Researcher: The target is mevalonate kinase from Carnobacteriaceae: MENTNAKGLSHGKIILMGEHAVVYGEPSIALPFPAVEVAVTIAPAEDATIIDCSYYSGIAAEMPEILQSLQTAINTALKSLNKENTPLAIQISSTIPPERGMGSSAAVSVAVTRAIYNYFNEELDYDRLLELVDVSEKVAHGNPSGLDAVTTSGDSPVFFRKGHPFVPFDLRLDGYLIVGDTGITGQTKAAVGSIAARLKTEKKVQTEKEIRLLGDLAEQAKQYLETNQPERLGTVMSQAHNLLAELGVSSDELNHLVGAAKQAGALGAKLTGGGRGGCMIALAASEQEAQTISQALQDAGAVKTWITYLNQAVTV

The starting minibinder is: MSEELEALLEELESLAEMIEAQREYIKKYPENSLARKIMEKLLRYFERKYRRVLREFDEALRREYS

The predicted pose of the binder on its target:
């Protein structure tokens, strides 16, 4: 029996540590980021599946090619239930900014899949959810690692290293993460290219050392997250930013926001994700300090800021 | 070997390494821990993904060498 008010939920993700160095075999940490979310609501439709979201309103089969991943997510979920011919009215509400490294594509696929299963009152085991989302993520990204789907669908941060297990761990830090958006789409390909180019110059040995140091900082950060050491976490975050900037993946806009956060009392701050635009993150010990840093980021030109609390023990 | 086949083979090798590492890493956790339960579901996910990619590889191989 269908649930005519079915909902599916997901949230964003943030890379805390390890971006770029992970390409070279070093570890990284991705956090769930519930300050931004996706909510999908499903009701029955008469003749054809219809979509209402910020990018499109109309018949699902007529969605433009740029929305192919979303169309694939809907079709894959319906096919898995043998419901391909059941018309649905699908409303998608997302606060996740696209193209900011926050996992928007995966989050939408997660939420849509959850909502469809909910509508048909079918149980959705976690490994099945991930398998279904992988199909649409392959359309969006070619060869997804699964990290975005895991971190946008679950409550645990993940420690990840190429060729090694995904290691969920407990987030026990009494601290607040502030995210600031430069408003500039990141130039990830150029940033990746900058590191690759340095490895072909007289700076090869220095670059390899900096990459290894970024991995060491990611391992330290995991320890500090698990053992509630916010001051030490802040220090390794700022050290990672300096290394990333030396590798050529920061920008004037990112450095300006990082500087503003530190001047406003952040325990540490760094760019997050691909760099050369995009977002930065800052760490605060209290909600009051987080609000002060958030305001300082806005005053310094951030087009949007978000705050999230990090301690998982609050959910017990 | 085509670029498609090479990419699929590389994905299979990466998944196989990850699956084996996950199986070994799970053993370090108590059976009733939340972390182990999550990792067991992740292991099942990677195993299903491996089978799917293997199927894609077999299909691509047949298209190119049939």
């Amino acid at each position: 029996m269908e649930n005519t008010n079915a909902k599916g939920l997901s949230h964003g993700k943030i890379i805390l540590m390890g971006e770029h160095a992970v390409v070279y075999g070093e570890p990284s940490i991705a956090l769930p980021f519930p300050a931004v979310e996706v909510a999908v609501t499903i009701a029955p439709a008469e003749d054809a599946t219809i979509i209402d979201c910020s990018y499109y309103s109309g018949i699902a089969a007529e969605m433009p090619e740029i929305l192919q991943s979303l169309q694939t997510a809907i079709n894959t979920a319906l096919k898995s239930l043998n419901k391909e011919n059941t018309p649905l009215a699908i409303q998608i509400s997302s606060t996740i900014p696209p193209e900011r490294g926050m996992g928007s594509s995966a989050a939408v696929s997660v939420a849509v899949t959850r909502a469809i299963y909910n509508y048909f009152n079918e149980e959705l085991d976690y490994d099945r959810l991930l398998e279904l989302v992988d199909v649409s993520e392959k359309v969006a990204h070619g060869n997804p690692s699964g990290l975005d789907a895991v971190t946008t669908s679950g409550d645990s941060p993940v420690f990840f290293r190429k060729g090694h297990p995904f290691v969920p761990f407990d987030l026990r830090l009494d601290g607040y993460l502030i995210v600031g958006d430069t408003g500039i789409t990141g130039q990830t390909k150029a940033a990746v290219g900058s590191i690759a180019a340095r490895l072909k110059t007289e700076k090869k040995v220095q670059t390899e050392k900096e990459i290894r140091l970024l991995g060491d900082l990611a391992e330290q950060a995991k320890q500090y997250l698990e053992t509630n050491q916010p001051e030490r976490l802040g220090t390794v975050m700022s050290q990672a930013h300096n290394l990333l900037a030396e590798l050529g993946v920061s920008s004037d806009e990112l450095n300006h926001l990082v500087g503003a956060a530190k001047q406003a009392g952040a325990l540490g701050a760094k760019l997050t994700g691909g760099g050369r635009g995009g977002c930065m993150i800052a760490l605060a010990a209290s909600e009051q300090e987080a609000q002060t840093i958030s305001q300082a980021l806005q005053d310094a030109g951030a087009v949007k800021t978000w705050i999230t609390y990090l301690n998982q023990a609050v959910t017990v | 070997m085509s670029e498609e086949l090479e990419a699929l083979l590389e994905e299979l090798e990466s998944l196989a390494e990850m699956i084996e590492a996950q199986r070994e890493y799970i053993k370090k956790y108590p059976e009733n821990s939340l972390a182990r339960k999550i990792m067991e579901k992740l292991l099942r996910y990677f195993e299903r993904k491996y089978r799917r990619v293997l199927r894609e590889f077999d299909e691509a191989l047949r298209r190119e060498y049939s």

Modeller: The structures and binding outcomes here are all computed predictions, not measurements.

Researcher: What happens with valine in place of the binder's Gln22, histidine in place of Arg44 and aspartate in place of Glu56?

Modeller: The modelled interaction gets much weaker, with no reliable pose. Gln22, in helix 1, originally touches the target's Pro165 and hydrogen-bonds to its Phe166 backbone, which valine's side chain cannot do. In helix 2, Arg44 and Glu56 form salt bridges with target Asp127 and Lys138 that shorter replacements may not sustain.

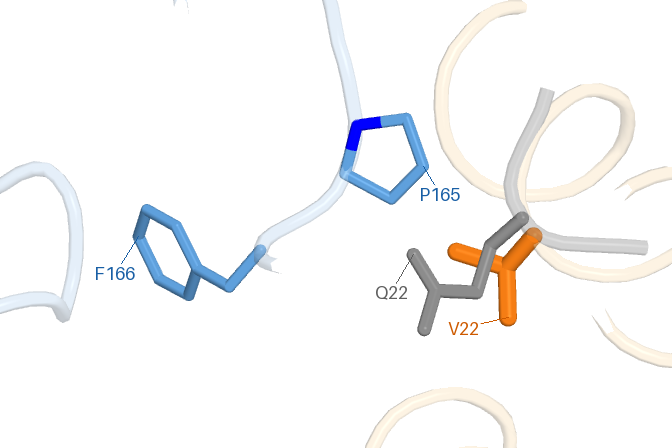
Valine in place of Gln22 near Pro165 and Phe166, with the old side chain gray, the new one orange and target residues blue. Each close-up shows one of several predicted models, with close polar atoms joined by dashes; the text counts only contacts that most of the models share.

Researcher: And phenylalanine in place of Met39, in helix 2?

Modeller: A large predicted loss. Methionine rests against the target's Pro168, and a rigid ring may fit there less well, though the variant's placement is too uncertain to tell.

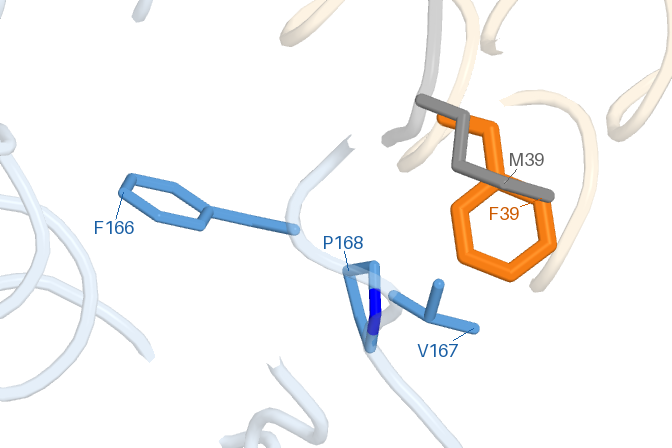
Phenylalanine in place of Met39, near target Phe166, Val167 and Pro168.

Researcher: What about methionine in place of Glu11, phenylalanine in place of Tyr29 and aspartate in place of Phe46?

Modeller: The calculation strongly disfavors them and finds no dependable arrangement. Glu11 in helix 1 and Tyr29 in the loop only graze the target, whereas Phe46 in helix 2 lies against target Phe166. Putting a charge beside that ring is the likeliest problem.

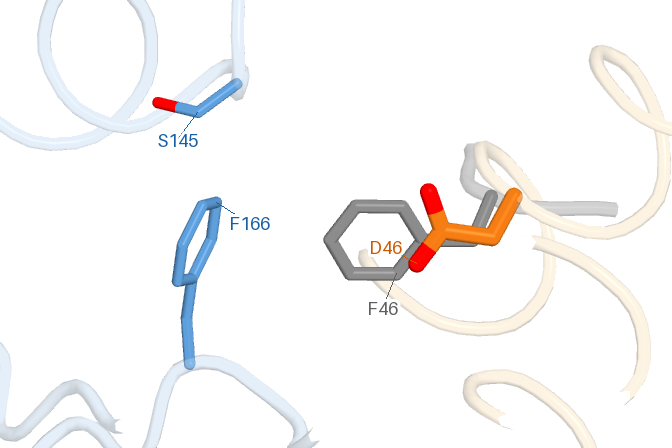
Aspartate in place of Phe46, near target Ser145 and Phe166.

Researcher: How does phenylalanine in place of Arg48, in helix 2, fare?

Modeller: It brings a large predicted gain, and this variant becomes the reference. Arginine's salt bridges to target Asp127 and Glu131 disappear, while the ring keeps the packing against Glu131. Other contacts shift, with binder Met18 reaching target Gly163 and Ala35 reaching Val316. Covering the glutamate's carbon chain may be worth more than exposed charge pairs.

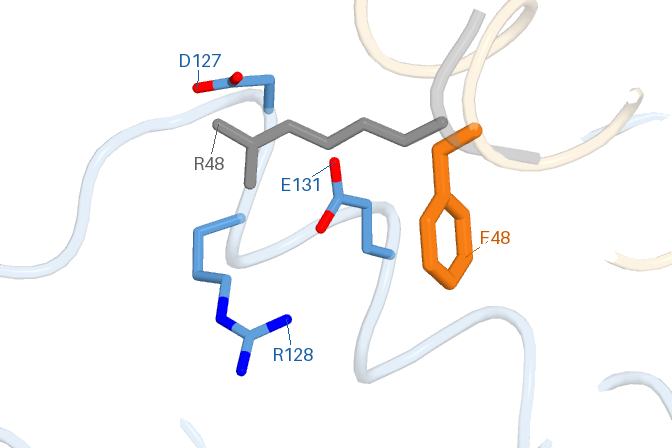
Phenylalanine in place of Arg48, near target Asp127, Arg128 and Glu131.

Researcher: Building on that, glutamate in place of Leu42?

Modeller: It is expected to hurt badly, and no credible pose emerges. This helix 2 leucine contacts the target's Val150, a nonpolar spot where a carboxylate would probably lose water without finding a partner.

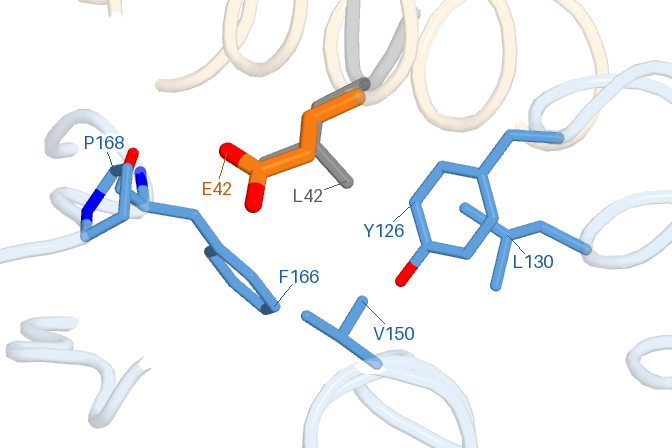
Glutamate in place of Leu42, overlaid on the earlier pose near target Leu130, Val150 and Phe166.

Researcher: Suppose we put tyrosine in place of Ala21 and histidine in place of Phe48?

Modeller: The modelled interaction weakens sharply. In helix 1, tyrosine adds target His164 to alanine's contact with Pro165, and histidine gains a hydrogen bond to target Glu131. But binder Met18 and Gln22 lose their hold on target Phe166, perhaps because the bulky tyrosine displaces their helix.

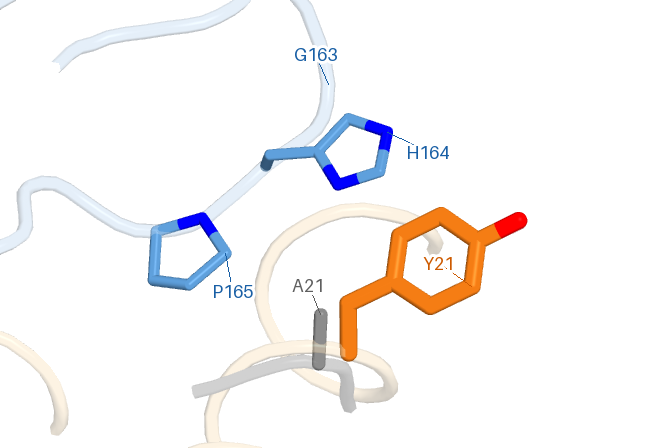
Tyrosine in place of Ala21, near target Gly163, His164 and Pro165.

Researcher: And histidine in place of both Tyr45 and Phe48?

Modeller: The pair is predicted to be very harmful, leaving the pose unresolved. Tyr45, in helix 2, covers target Leu130, Glu131 and Asp134, hydrogen-bonding to the last, and Phe48 also covers Glu131. Two smaller, more polar rings may pack too poorly.

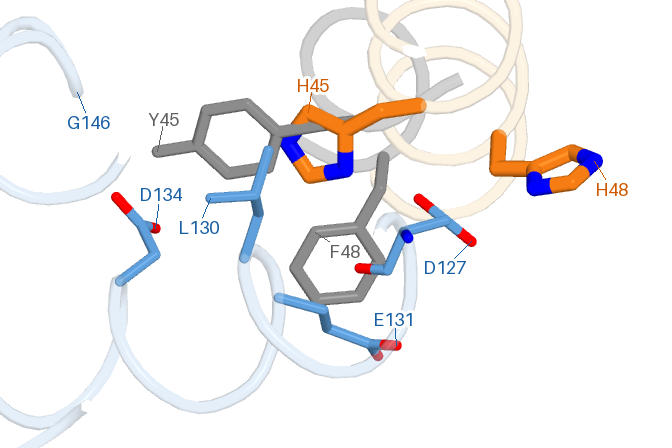
Histidines in place of Tyr45 and Phe48, near target Leu130, Glu131 and Asp134.

Researcher: What of leucine in place of Met39 with tryptophan in place of Arg52?

Modeller: A heavy predicted loss, without a trustworthy complex. Branched leucine may not match methionine's fit against target Pro168. Tryptophan in helix 2 forfeits arginine's salt bridge to target Asp134, although it also removes a positive charge near Lys138. Either substitution could be responsible.

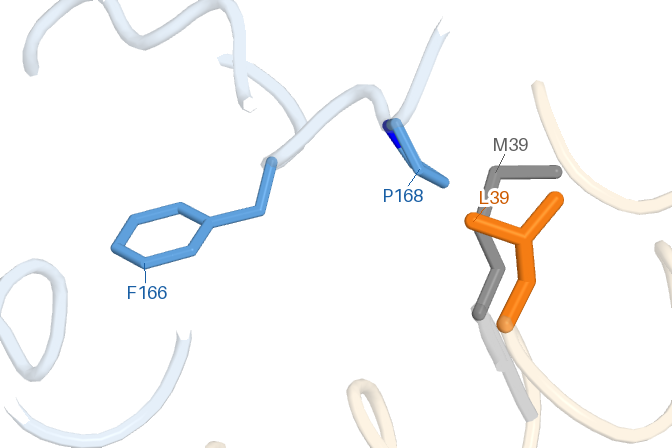
Leucine in place of Met39, overlaid on the earlier pose near target Phe166 and Pro168.

Researcher: Leucine in place of both Gln22 and Lys41?

Modeller: That is strongly disfavored by the calculation, which cannot place the binder with confidence. Lys41, in helix 2, lies against target Tyr126 and pairs with Asp127. Leucines can supply neither that charge pair nor Gln22's hydrogen bond to the target backbone.

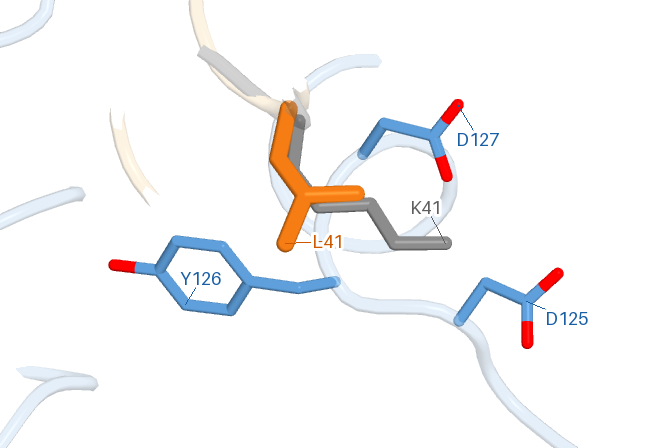
Leucine in place of Lys41, near target Asp125, Tyr126 and Asp127.

Researcher: How about leucine in place of both Ala21 and Tyr25, plus aspartate in place of Tyr45?

Modeller: Together they are expected to hurt greatly, and the binding mode is uncertain. The leucines reshape helix 1 where it meets target Pro165 and Val167. The aspartate would face target Glu131 and Asp134, so repulsion plausibly contributes.

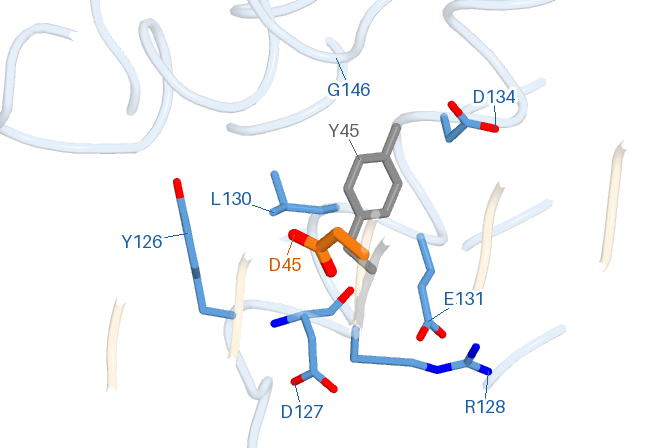
Aspartate in place of Tyr45, overlaid on the earlier pose near target Leu130, Glu131 and Asp134.

Researcher: And histidine in place of both Glu17 and Phe46?

Modeller: The modelled interaction gets far weaker. Glu17, in helix 1, only brushes target Gly163, and its replacement makes no lasting contact. His46 scarcely reaches target Phe166, and binder Met18 and Gln22 lose their contacts with it too, suggesting that Phe46 supports the whole cluster.

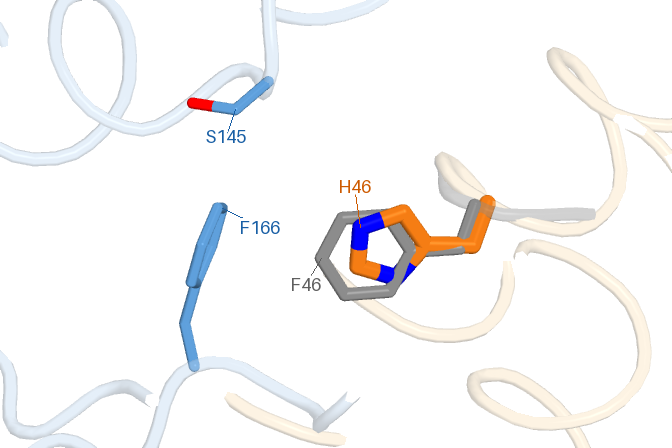
Histidine in place of Phe46, near target Ser145 and Phe166.

Researcher: What about isoleucine in place of both Gln22 and Tyr45?

Modeller: The predicted loss is large, and no convincing pose remains. Isoleucines cannot make the original hydrogen bonds to the target's Phe166 backbone and Asp134. Every Gln22 replacement so far has fared badly, but always alongside other substitutions.

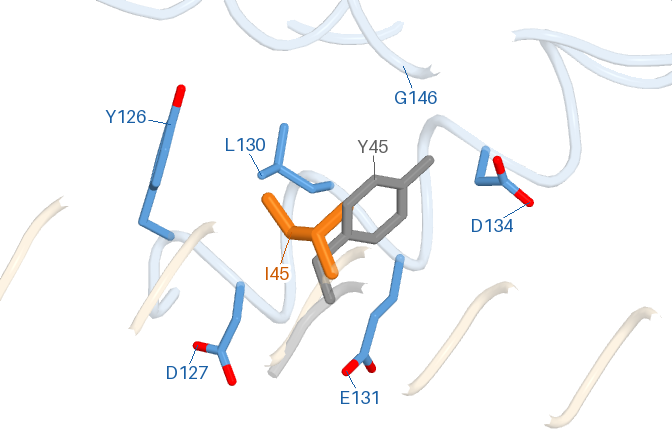
Isoleucine in place of Tyr45, overlaid on the earlier pose near target Leu130, Glu131 and Asp134.

Researcher: In helix 1, isoleucine in place of Ser14 and glutamine in place of Met18?

Modeller: These are predicted to be helpful, so both enter the reference. Isoleucine, like serine, only skims target Lys162 and Gly163. Gln18 gives up methionine's contact with target Phe166 but forms a backbone-to-backbone hydrogen bond with Gly163, which binder Glu17 now also touches. The helix may sit closer to this target loop.

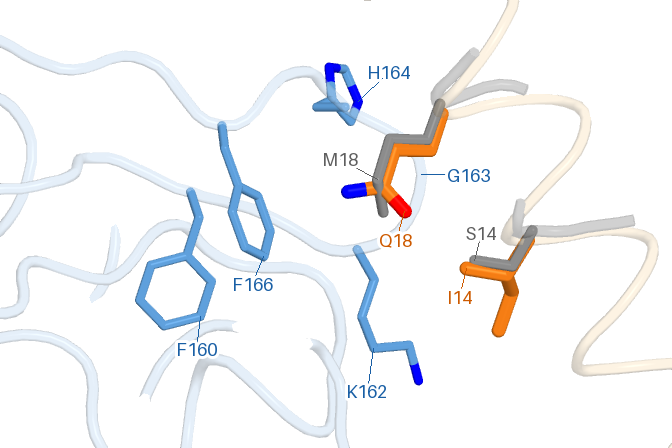
Isoleucine in place of Ser14 and glutamine in place of Met18, near target Lys162, Gly163 and Phe166.

Researcher: Then glutamine in place of Glu11, histidine in place of Lys41 and leucine in place of Tyr45?

Modeller: The modelled interaction gets stronger, and all three are kept. Gln11 packs against target Asn143 where glutamate had hydrogen-bonded. His41 stays on target Tyr126 and hydrogen-bonds to Asp127. Leu45 retains target Leu130 and Asp134 while shedding tyrosine's hydrogen bond and other contacts, so nonpolar packing apparently suffices. Binder Gln18 also reaches target Phe166. No single substitution can be credited.

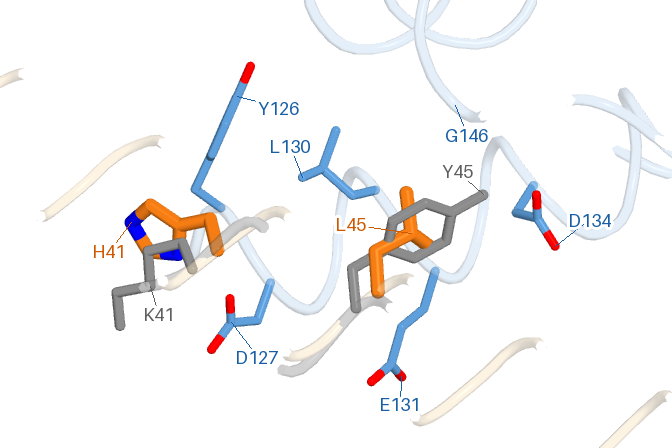
Histidine in place of Lys41 and leucine in place of Tyr45, near target Tyr126, Asp127, Leu130 and Asp134.

Researcher: What does leucine in place of Phe46 do?

Modeller: It is expected to hurt severely. Leucine loses steady contact with target Phe166, and binder Gln11, Gln18 and Ala21 each lose a contact too. Being nonpolar seems insufficient here, and the phenyl ring's reach probably matters.

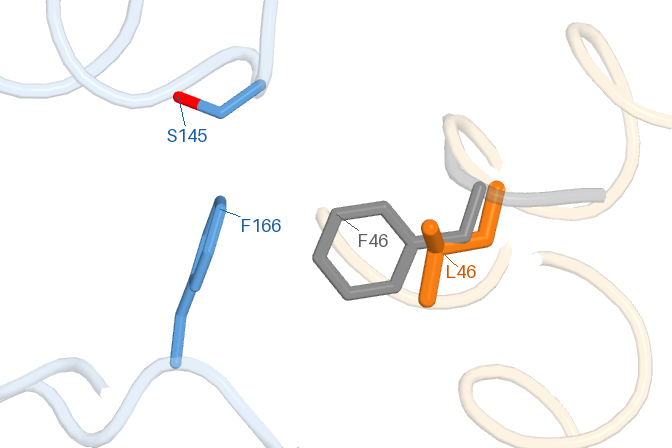
Leucine in place of Phe46, near target Ser145 and Phe166.

Researcher: And isoleucine in place of Leu42 with methionine in place of Lys49?

Modeller: The calculation favors the pair, and both are retained. Isoleucine preserves leucine's packing on target Val150 and Phe166. In helix 2, Met49 trades lysine's salt bridge to target Asp134 and hydrogen bond to the Pro144 backbone for contact with Ser145. Binder Phe48 spreads onto target Asp134 and Val135, which may outweigh those losses and the smaller ones at Gln18 and Leu45.

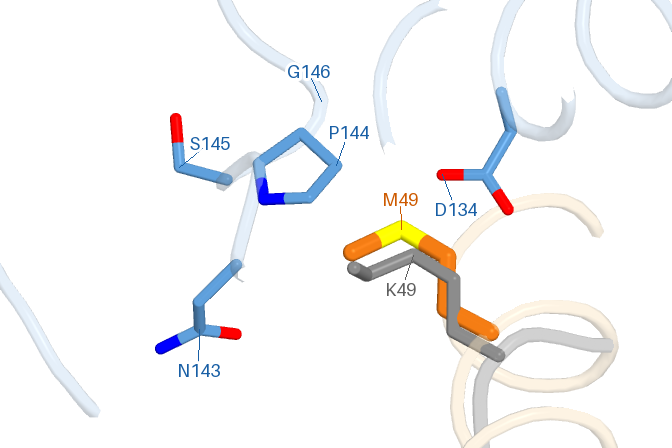
Methionine in place of Lys49, near target Asp134, Pro144 and Ser145.

Researcher: Which design comes out best overall?

Modeller: That variant, with a confidently modelled interface and a large predicted gain over the start: MSEELEALLEQLEILAEQIEAQREYIKKYPENSLARKIMEHILRLFEFMYRRVLREFDEALRREYS

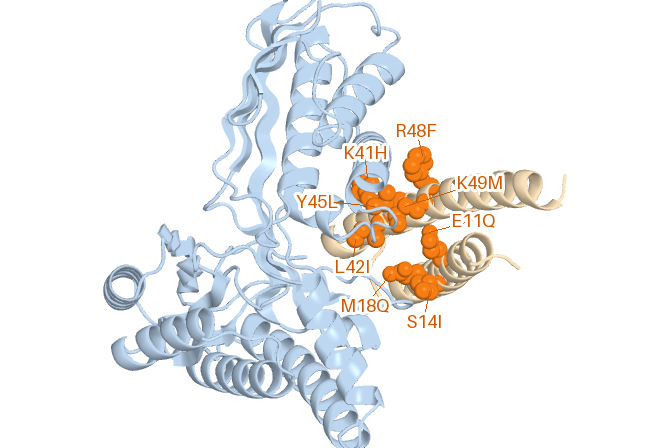
The final complex, with the target pale blue, the binder pale orange and side chains that differ from the start as orange spheres.

Researcher: So what does this target want from a binder?

Modeller: The predictions favor nonpolar packing around its Phe166 and Val150, from phenylalanine at binder position 46 and leucine or isoleucine at 42, with Met39 against target Pro168. Against the target's acidic helix they favor phenylalanine at 48, the only gain traced to one substitution. His41, Leu45 and Met49 suit that region within combinations, as Gln11, Ile14 and Gln18 do in helix 1.

With less certainty, they favor keeping binder Ala21 small, Tyr25 against target Pro165 and Val167, Gln22 bonded to the target backbone, and the salt bridges from Arg44, Arg52 and Glu56. They argue against acidic side chains at 42, 45 or 46, a phenyl ring at 39, and anything smaller than phenylalanine at 46.